# Reading a nanobody interface on Enterococcus TnpV

The target is the TnpV protein from Enterococcus, or possibly one domain of it, and the binder is a nanobody.

Target sequence: MTGNHELSKQEMMIQEYLQENQATLYHELYLSGELMIYLKKKEEQLKTKEQKIFQKLLQQRVEQLPTELLHRTQVINQLKEKAHEMTLEDLFPV

Starting nanobody: QVQLVETGGGLVQPGGSLRLSCTASGFTFSSDITTWYRQAPGKQRELVAVIFGITGRTNYTDSVRGRFTISRDNTKNMVYLQMNSLKPEDTAVYYCNVLGTGSWGQGTQVTVSS

A model of the two together, with the target as the first chain:
């Protein structure tokens, strides 16, 4: 781990999940030096899924979006936050 | 500086109930993903329950499903774990956590014994 290679927020969440719920996989990745590659790949997969979920949510709401710019932006940001959370549900299959 | 505090643990007989509480200082529960974990002596910490702040969905590990309920009260800024039909194998220290904060409290001891 290098001094200027802070993990992104999402990578930190993925790492915390691995450490607490898949400790064997975490240790195998850490010892093999593949942890950062895994985190970046998983982050990319989650971002792709998040975009797909957001577009679906937006399409469902397109005819109900406010016309006033500020309120429209607020609704769109709420949909982005919801999509982000729905993407993270995959980390907790339990 | 997020600090989480778990309360409500204690000694209870099998079949009994307890309600655990998680409070936070410097932090307000809202759109976060909050979890309960437990750790029995000699075992690894295990996930028990999760609540998703935006959707309100919950999930549970199989051994507690149907007996435990995670919930959130935004007016009190608290997350709860209602534990019913307690069994000796539920004996553990219980911890709440908010995903991505890295913060853990000291936990609260739950002991189920006759």
């Amino acid at each position: 781990m290098t001094g200027n290679h802070e993990l992104s927020k999402q990578e930190m969440m993925i790492q915390e999940y691995l450490q607490e719920n898949q400790a064997t996989l975490y240790h195998e990745l850490y010892l093999s030096g593949e942890l950062m590659i895994y985190l970046k790949k998983k982050e990319e997969q989650l971002k792709t899924k998040e975009q797909k979920i957001f577009q679906k949510l937006l399409q469902q709401r397109v005819e109900q979006l406010p016309t006033e710019l500020l309120h429209r932006t607020q609704v769109i940001n709420q949909l982005k936050e919801k999509a982000h959370e729905m993407t993270l549900e995959d980390l907790f299959p339990v | 500086q997020v600090q989480l505090v778990e309360t409500g643990g204690g000694l209870v007989q099998p079949g009994g109930s307890l309600r655990l509480s998680c409070t936070a200082s410097g932090f307000t529960f809202s759109s976060d993903i909050t979890t309960w974990y437990r750790q029995a002596p000699g075992k690894q910490r295990e996930l028990v329950a999760v609540i998703f702040g935006i959707t309100g969905r919950t999930n549970y590990t199989d051994s507690v499903r149907g007996r435990f309920t995670i919930s959130r009260d935004n007016t009190k800024n608290m997350v709860y774990l209602q534990m019913n039909s307690l069994k000796p194998e539920d004996t553990a220290v219980y911890y709440c956590n908010v995903l991505g904060t890295g913060s853990w409290g000291q936990g609260t001891q739950v002991t189920v014994s006759s």

The site is mostly helical. It combines acidic target residues (Glu16, Glu20, Glu81, Glu85, Glu89) with hydrophobic ones (Met13, Leu88, Leu91, and Phe92 and Val94 in the terminal loop). The nanobody's CDR2 lies along Glu81 to Glu89, its CDR3 reaches Met13 and Glu16, and side chains from all three CDRs and the framework surround Phe92.

Numbering is sequential along each chain, not by an antibody scheme. Every structure, gain, loss and neutral result here is computed, not measured. Each variant is made from the best design so far, called the parent, and compared with it.

## 1. Thr55 to Asn

In silico, replacing Thr55 with Asn should lower affinity. This CDR2 threonine rests against target Lys82 and hydrogen-bonds to Glu85 through both backbone and side chain. Asparagine is also polar, but its donor sits farther out and may miss the carboxylate. The variant cannot be placed reliably.

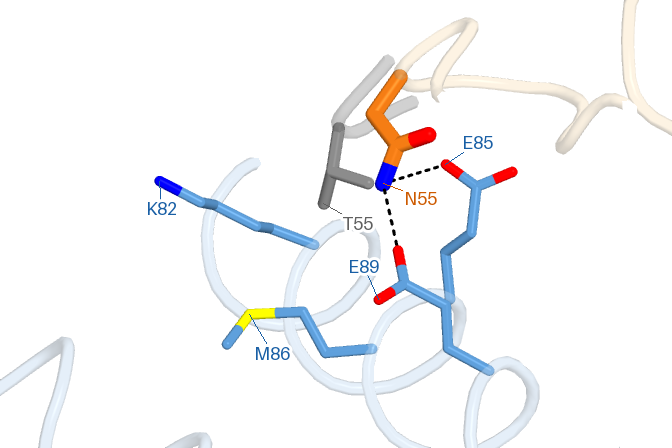
Thr55 to Asn near target Lys82, Glu85, Met86 and Glu89, with the old side chain gray, the new one orange and target residues blue. The close-ups each come from a single predicted structure, whose polar contacts are dashed; the text goes by what most predictions agree on, which may be fewer bonds.

## 2. Ile54 to Leu

With Ile54 changed to Leu, predicted binding weakens. Ile54, also in CDR2, lies against target Glu81, Lys82 and Glu85, and its backbone bonds to Glu85. Leucine only moves the branch point, yet the docking becomes uncertain, suggesting that shape matters here beyond hydrophobicity.

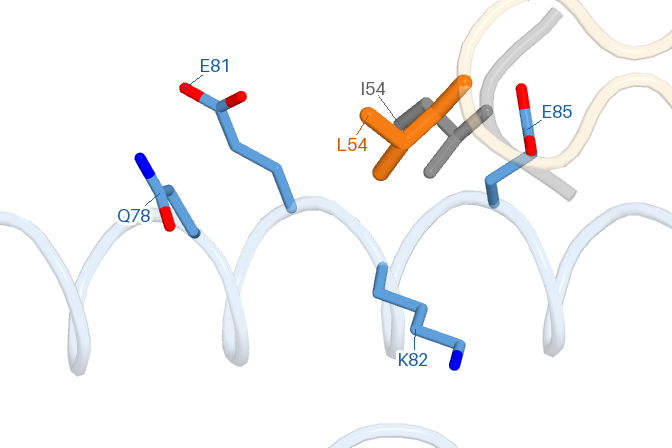
Ile54 to Leu near target Gln78, Glu81, Lys82 and Glu85.

## 3. Gly100 to Phe

Computed binding for the Gly100 to Phe variant seems weaker than the parent's. The CDR3 glycine makes a backbone hydrogen bond to target Glu16. A ring could obstruct that close approach or change the loop's shape, though no dependable pose emerges to show which.

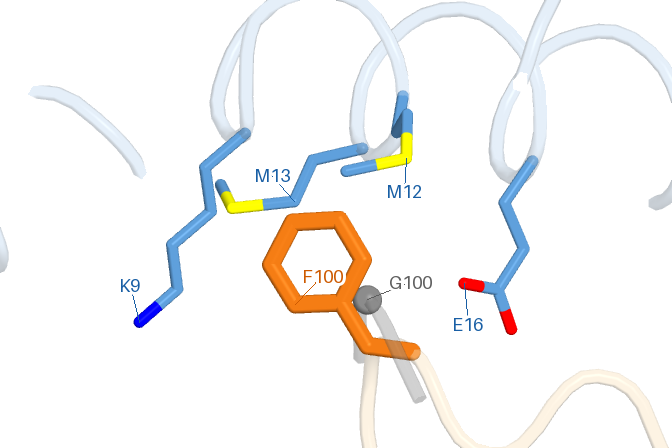
Gly100 to Phe near target Lys9, Met12, Met13 and Glu16.

## 4. Thr55 to Val and Asn59 to Phe

The binder is changed by Thr55 to Val and Asn59 to Phe, and the predicted result is impaired binding. Valine keeps threonine's shape but lacks the hydroxyl that bonds to target Glu85. Phenylalanine adds bulk where Asn59 meets target Val94. The binding mode is unresolved, and either replacement could be responsible.

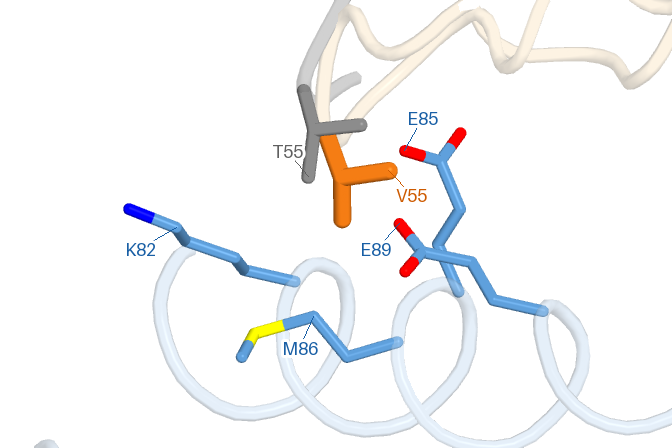
Thr55 to Val, overlaid on the parent's pose, near target Lys82, Glu85, Met86 and Glu89.

## 5. Ile33 to Leu

In silico, Ile33 to Leu should reduce affinity. From CDR1, Ile33 fits against target Leu88 and Phe92. Leucine offers the same volume in a different shape and yields no trustworthy complex, so this patch may prefer isoleucine's branching.

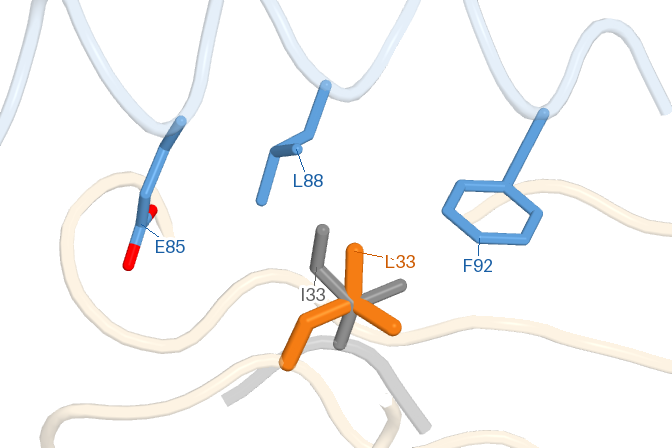
Ile33 to Leu near target Glu85, Leu88 and Phe92.

## 6. Asp32 to Tyr

With Asp32 replaced by Tyr, modelled binding holds about steady. The CDR1 aspartate only grazes target Glu85, and tyrosine finds no lasting contact. Removing a negative charge near an acidic target seems to do little from this peripheral position, and the parent stays.

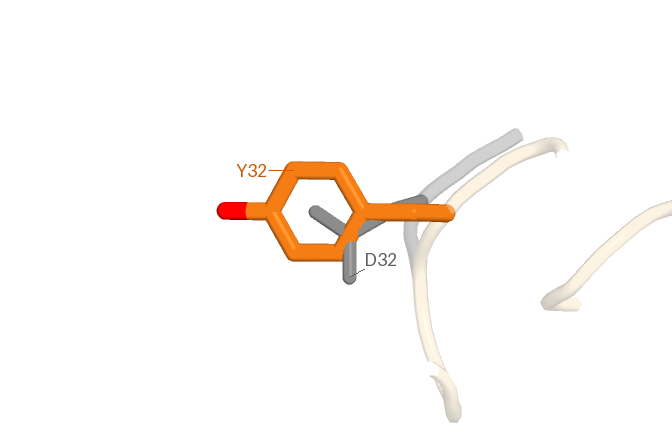
Asp32 to Tyr, with no target residue close enough to draw.

## 7. Phe52 to Arg

Predicted binding for the Phe52 to Arg variant is far weaker than the parent's. The CDR2 ring lies across target Glu85, Glu89 and Phe92. Arginine could in principle pair with the glutamates, but no convincing pose remains. The position probably needs a flat, nonpolar face more than a complementary charge.

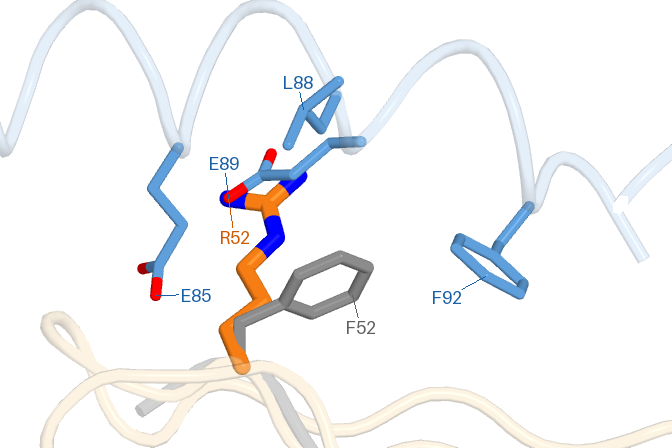
Phe52 to Arg, overlaid on the parent's pose, near target Glu85, Leu88, Glu89 and Phe92.

## 8. Leu99 to Phe

The binder is changed by Leu99 to Phe, and predicted binding is enhanced. In CDR3, leucine touches target Met13 and Phe92. Phenylalanine keeps both and also reaches Glu16, Tyr17 and Leu91, apparently filling a largely hydrophobic recess between the two segments of the site. This variant becomes the parent.

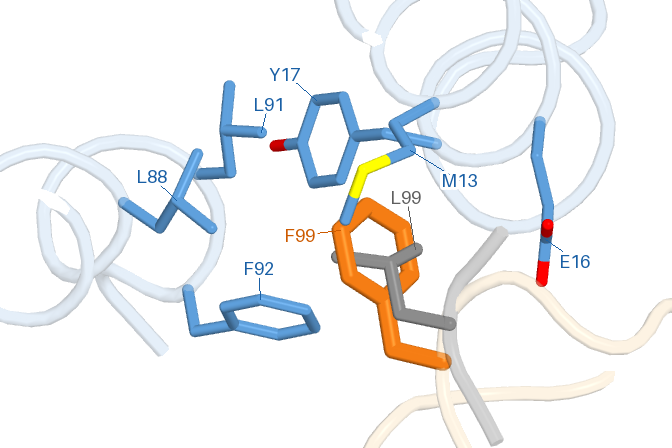
Leu99 to Phe near target Met13, Glu16, Tyr17, Leu88, Leu91 and Phe92.

## 9. Ile54 to Leu and Arg57 to Glu

In silico, Ile54 to Leu together with Arg57 to Glu should lower affinity sharply. Arg57, in CDR2, forms a salt bridge with target Glu89, and glutamate would turn that attraction into repulsion. Leu54 was already unfavorable in the earlier parent, so the charge reversal plausibly adds to its cost. The pair has no well-defined pose.

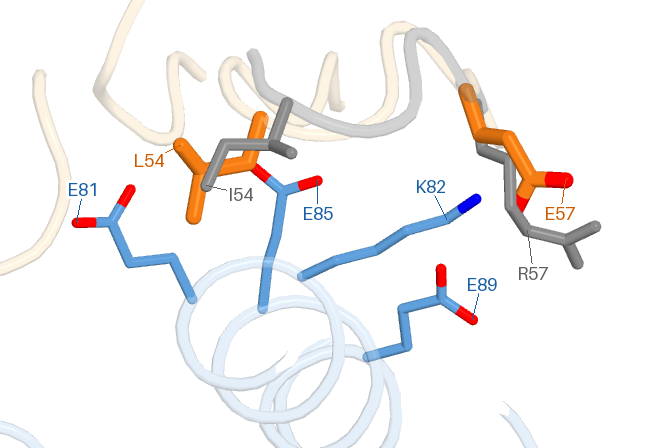
Ile54 to Leu and Arg57 to Glu, overlaid on the parent's pose, near target Glu81, Lys82, Glu85 and Glu89.

## 10. Phe99 to Met

With Phe99 changed to Met, computed binding weakens. Methionine retains target Met13 and Phe92 but gives up Glu16, Tyr17 and Leu91, returning to leucine's footprint. A slim, flexible chain seems unable to fill the space as the ring does.

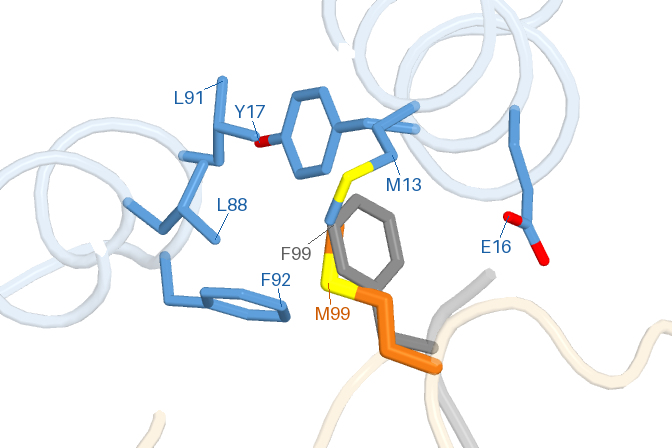
Phe99 to Met near target Met13, Glu16, Tyr17, Leu88, Leu91 and Phe92.

## 11. Ser31 to Phe

Modelled binding for the Ser31 to Phe variant seems weaker than the parent's. Either residue at this CDR1 position merely brushes target Glu85, so the contacts do not explain the loss.

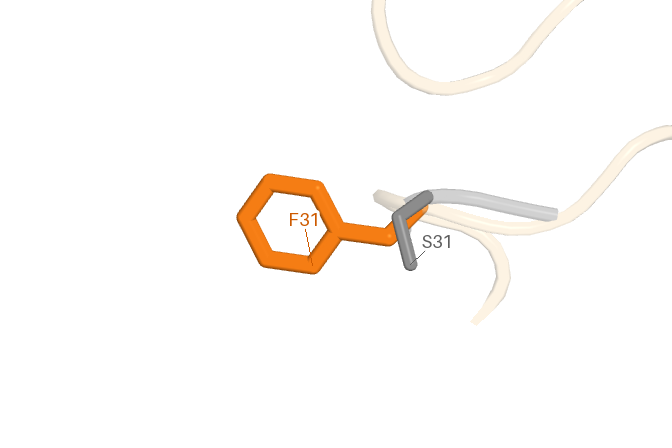
Ser31 to Phe, with no target residue close enough to draw.

## 12. Ser31 to Phe and Phe52 to Tyr

The binder is changed by Ser31 to Phe and Phe52 to Tyr, and a large loss of binding is predicted. Phe31 alone cost less, which implicates Tyr52, at least in this combination. Its hydroxyl may not fit where the ring meets target Glu85, Glu89 and Phe92, but the placement is too doubtful to tell.

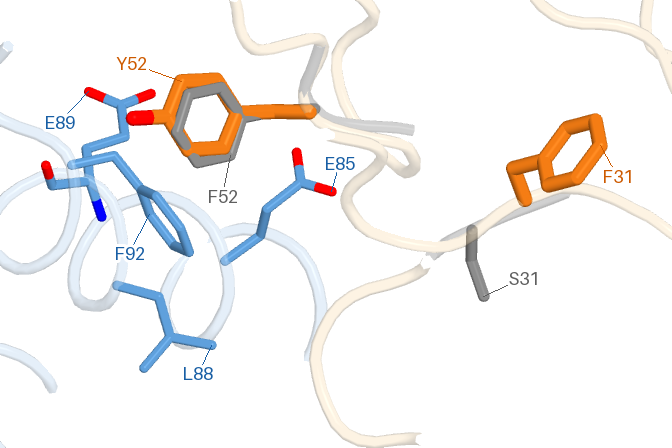
Phe52 to Tyr and Ser31 to Phe, overlaid on the parent's pose, near target Glu85, Leu88, Glu89 and Phe92.

## 13. Arg57 to Pro

In silico, Arg57 to Pro should lower affinity greatly. Proline cannot form the salt bridge to target Glu89, and it also constrains the CDR2 backbone. Either effect could explain why the nanobody no longer settles into a clear position.

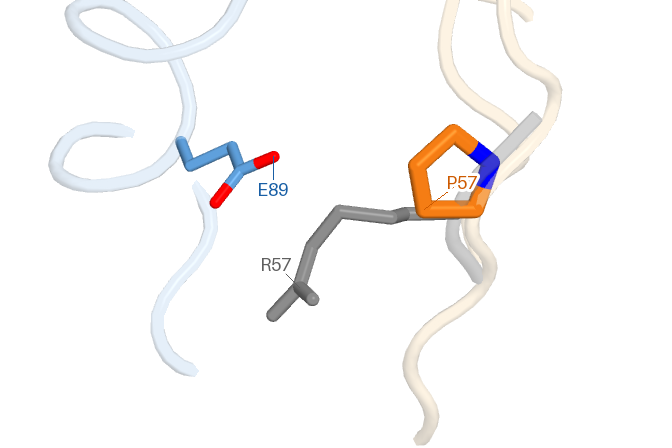
Arg57 to Pro near target Glu89.

## 14. Thr35 to Pro and Gly53 to Pro

With Thr35 and Gly53 both replaced by Pro, predicted binding improves. Pro35, in CDR1, meets target Phe92 as threonine did. Pro53, in CDR2, has no amide hydrogen and loses glycine's backbone bond to Glu85. Binder Tyr37 also lets go of target Asn21, and Phe99 of Tyr17.

These contacts do not account for the gain. Proline may stiffen the binder in a useful conformation, but neither replacement is tested alone. Both are carried into the new parent.

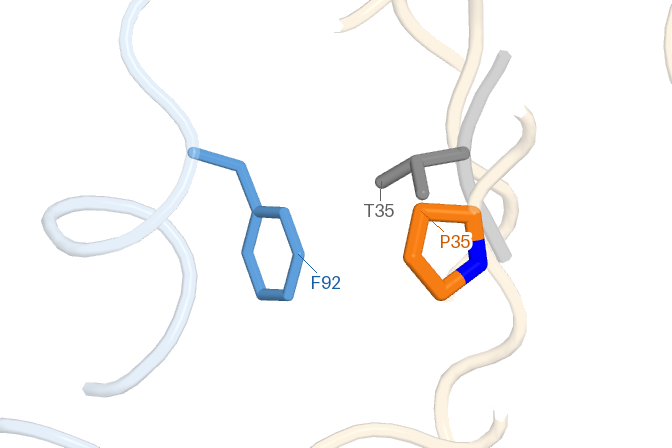
Thr35 to Pro near target Phe92.

## 15. Ile54 to Arg

Computed binding for the Ile54 to Arg variant is much weaker than the parent's. Arginine gains a salt bridge to target Glu81 and keeps the backbone bond to Glu85, but contact with Lys82 disappears and the nanobody shifts. As with leucine, isoleucine's particular fit seems hard to replace, even with a new ion pair.

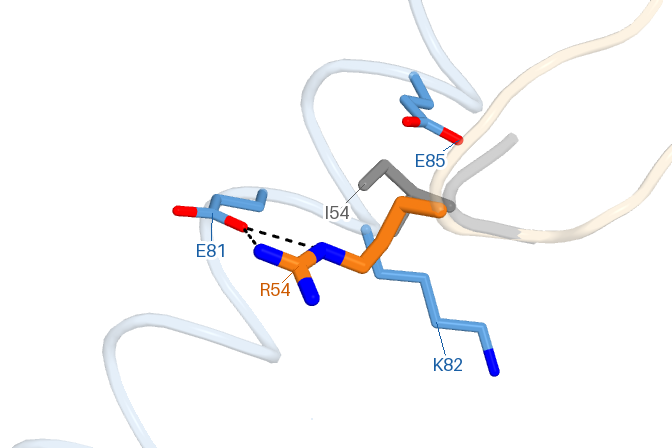
Ile54 to Arg near target Glu81, Lys82 and Glu85.

## 16. Phe99 to Trp

The binder is changed by Phe99 to Trp, and modelled binding is impaired. Tryptophan keeps the ring's contacts, adds target Tyr17 and Leu88, and hydrogen-bonds to the Met13 backbone. Elsewhere, binder Thr55 gains a bond to target Glu89, while Leu47 leaves Val94. More contact is not necessarily better: the indole may be large enough to disturb the surrounding fit.

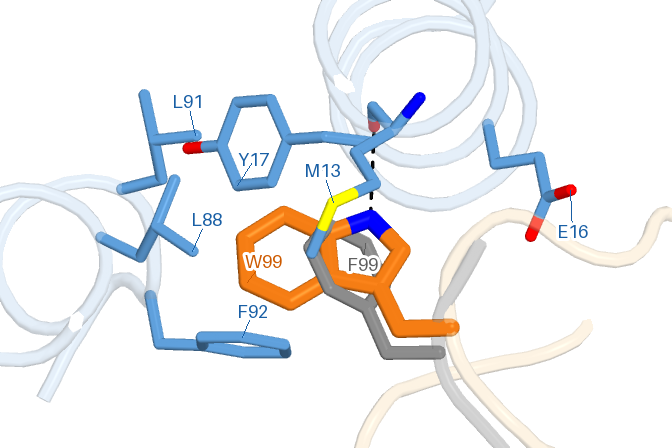
Phe99 to Trp near target Met13, Glu16, Tyr17, Leu88, Leu91 and Phe92.

## 17. Phe52 to Leu

In silico, Phe52 to Leu should cut affinity substantially. Leucine is nonpolar but lacks the broad face that spans target Glu85, Glu89 and Phe92, and the complex becomes poorly defined. Together with the arginine and tyrosine variants, this suggests a preference for phenylalanine itself.

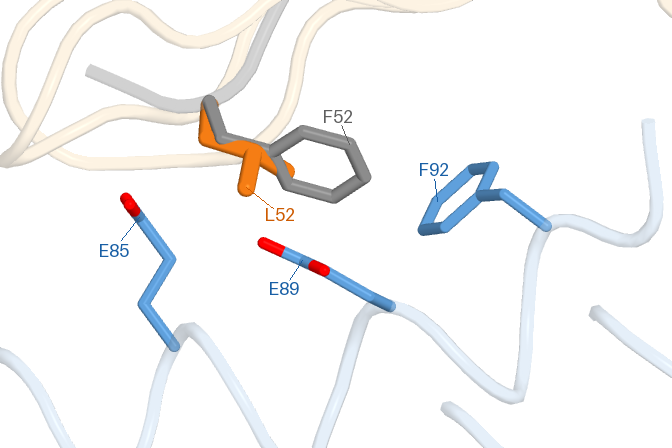
Phe52 to Leu, overlaid on the parent's pose, near target Glu85, Glu89 and Phe92.

## 18. Val50 to Ile and Arg57 to Thr

With Val50 changed to Ile and Arg57 to Thr, predicted binding weakens severely. Ile50, in CDR2, keeps target Phe92 and adds Val94, while Thr57 trades the Glu89 salt bridge for a hydrogen bond. Binder Tyr37 regains Asn21 and Thr55 picks up Glu89, but Pro35 and Leu47 lose Phe92, and Phe99 loses Leu91. Both the missing charge and the loosened hydrophobic packing could contribute.

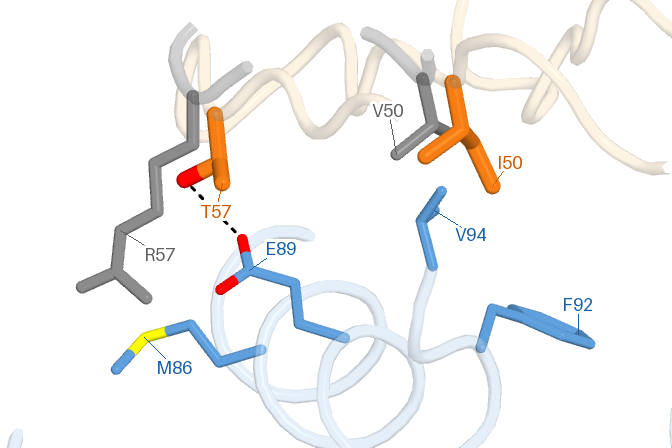
Arg57 to Thr and Val50 to Ile near target Met86, Glu89, Phe92 and Val94.

## 19. Phe99 to Gln and Gly102 to Pro

Modelled binding for the variant with Phe99 to Gln and Gly102 to Pro falls far below the parent's. Glutamine puts a polar amide where the ring met target Met13, Leu91 and Phe92. Gly102 scarcely reaches Glu16, but proline there could reshape CDR3. No credible pose results, and the two effects cannot be separated.

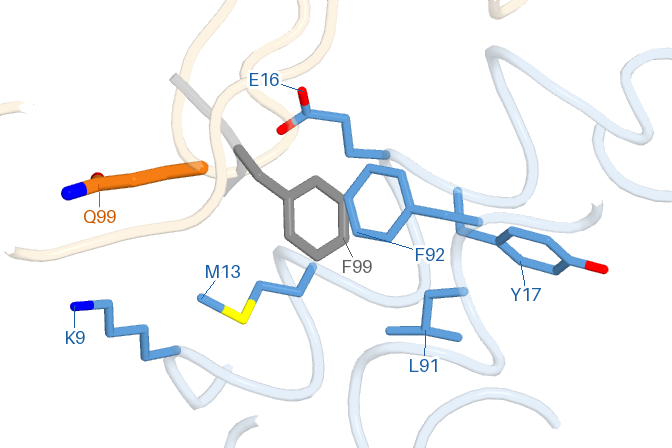
Phe99 to Gln, overlaid on the parent's pose, near target Lys9, Met13, Glu16, Tyr17, Leu91 and Phe92.

## What the target asks of a binder

The best design is variant 14, carrying Thr35 to Pro, Gly53 to Pro and Leu99 to Phe. It is predicted to bind far better than the starting nanobody, with moderate confidence in the modelled interface.

Final nanobody: QVQLVETGGGLVQPGGSLRLSCTASGFTFSSDITPWYRQAPGKQRELVAVIFPITGRTNYTDSVRGRFTISRDNTKNMVYLQMNSLKPEDTAVYYCNVFGTGSWGQGTQVTVSS

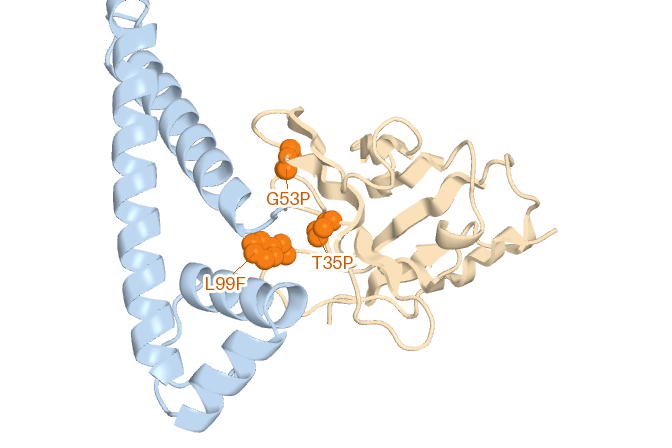
The final complex, with the target pale blue, the binder pale orange and side chains that differ from the start as orange spheres.

The predictions favor close nonpolar packing around target Phe92, supplied by binder Ile33, Pro35, Leu47, Val50, Phe52 and Phe99. Phenylalanine is the preferred residue at both 52 and 99, and at 99 it outperforms slimmer chains as well as the larger tryptophan. Isoleucine suits positions 33 and 54, and prolines at 35 and 53 are favored as a pair.

For the target's glutamates, the models favor keeping the Thr55 hydroxyl and the backbones of 54 and 55 on Glu85, Arg57 on Glu89, and Gly100 close to Glu16. Framework Arg45, Tyr37 and Trp104 meet Glu20, although their importance is untested.

The predictions argue against bulk at 100, aromatic additions at the edge of CDR1, and seemingly conservative swaps at closely fitted positions. They also discourage giving up packing at 52 or 54 for a positive charge, however acidic the neighboring surface.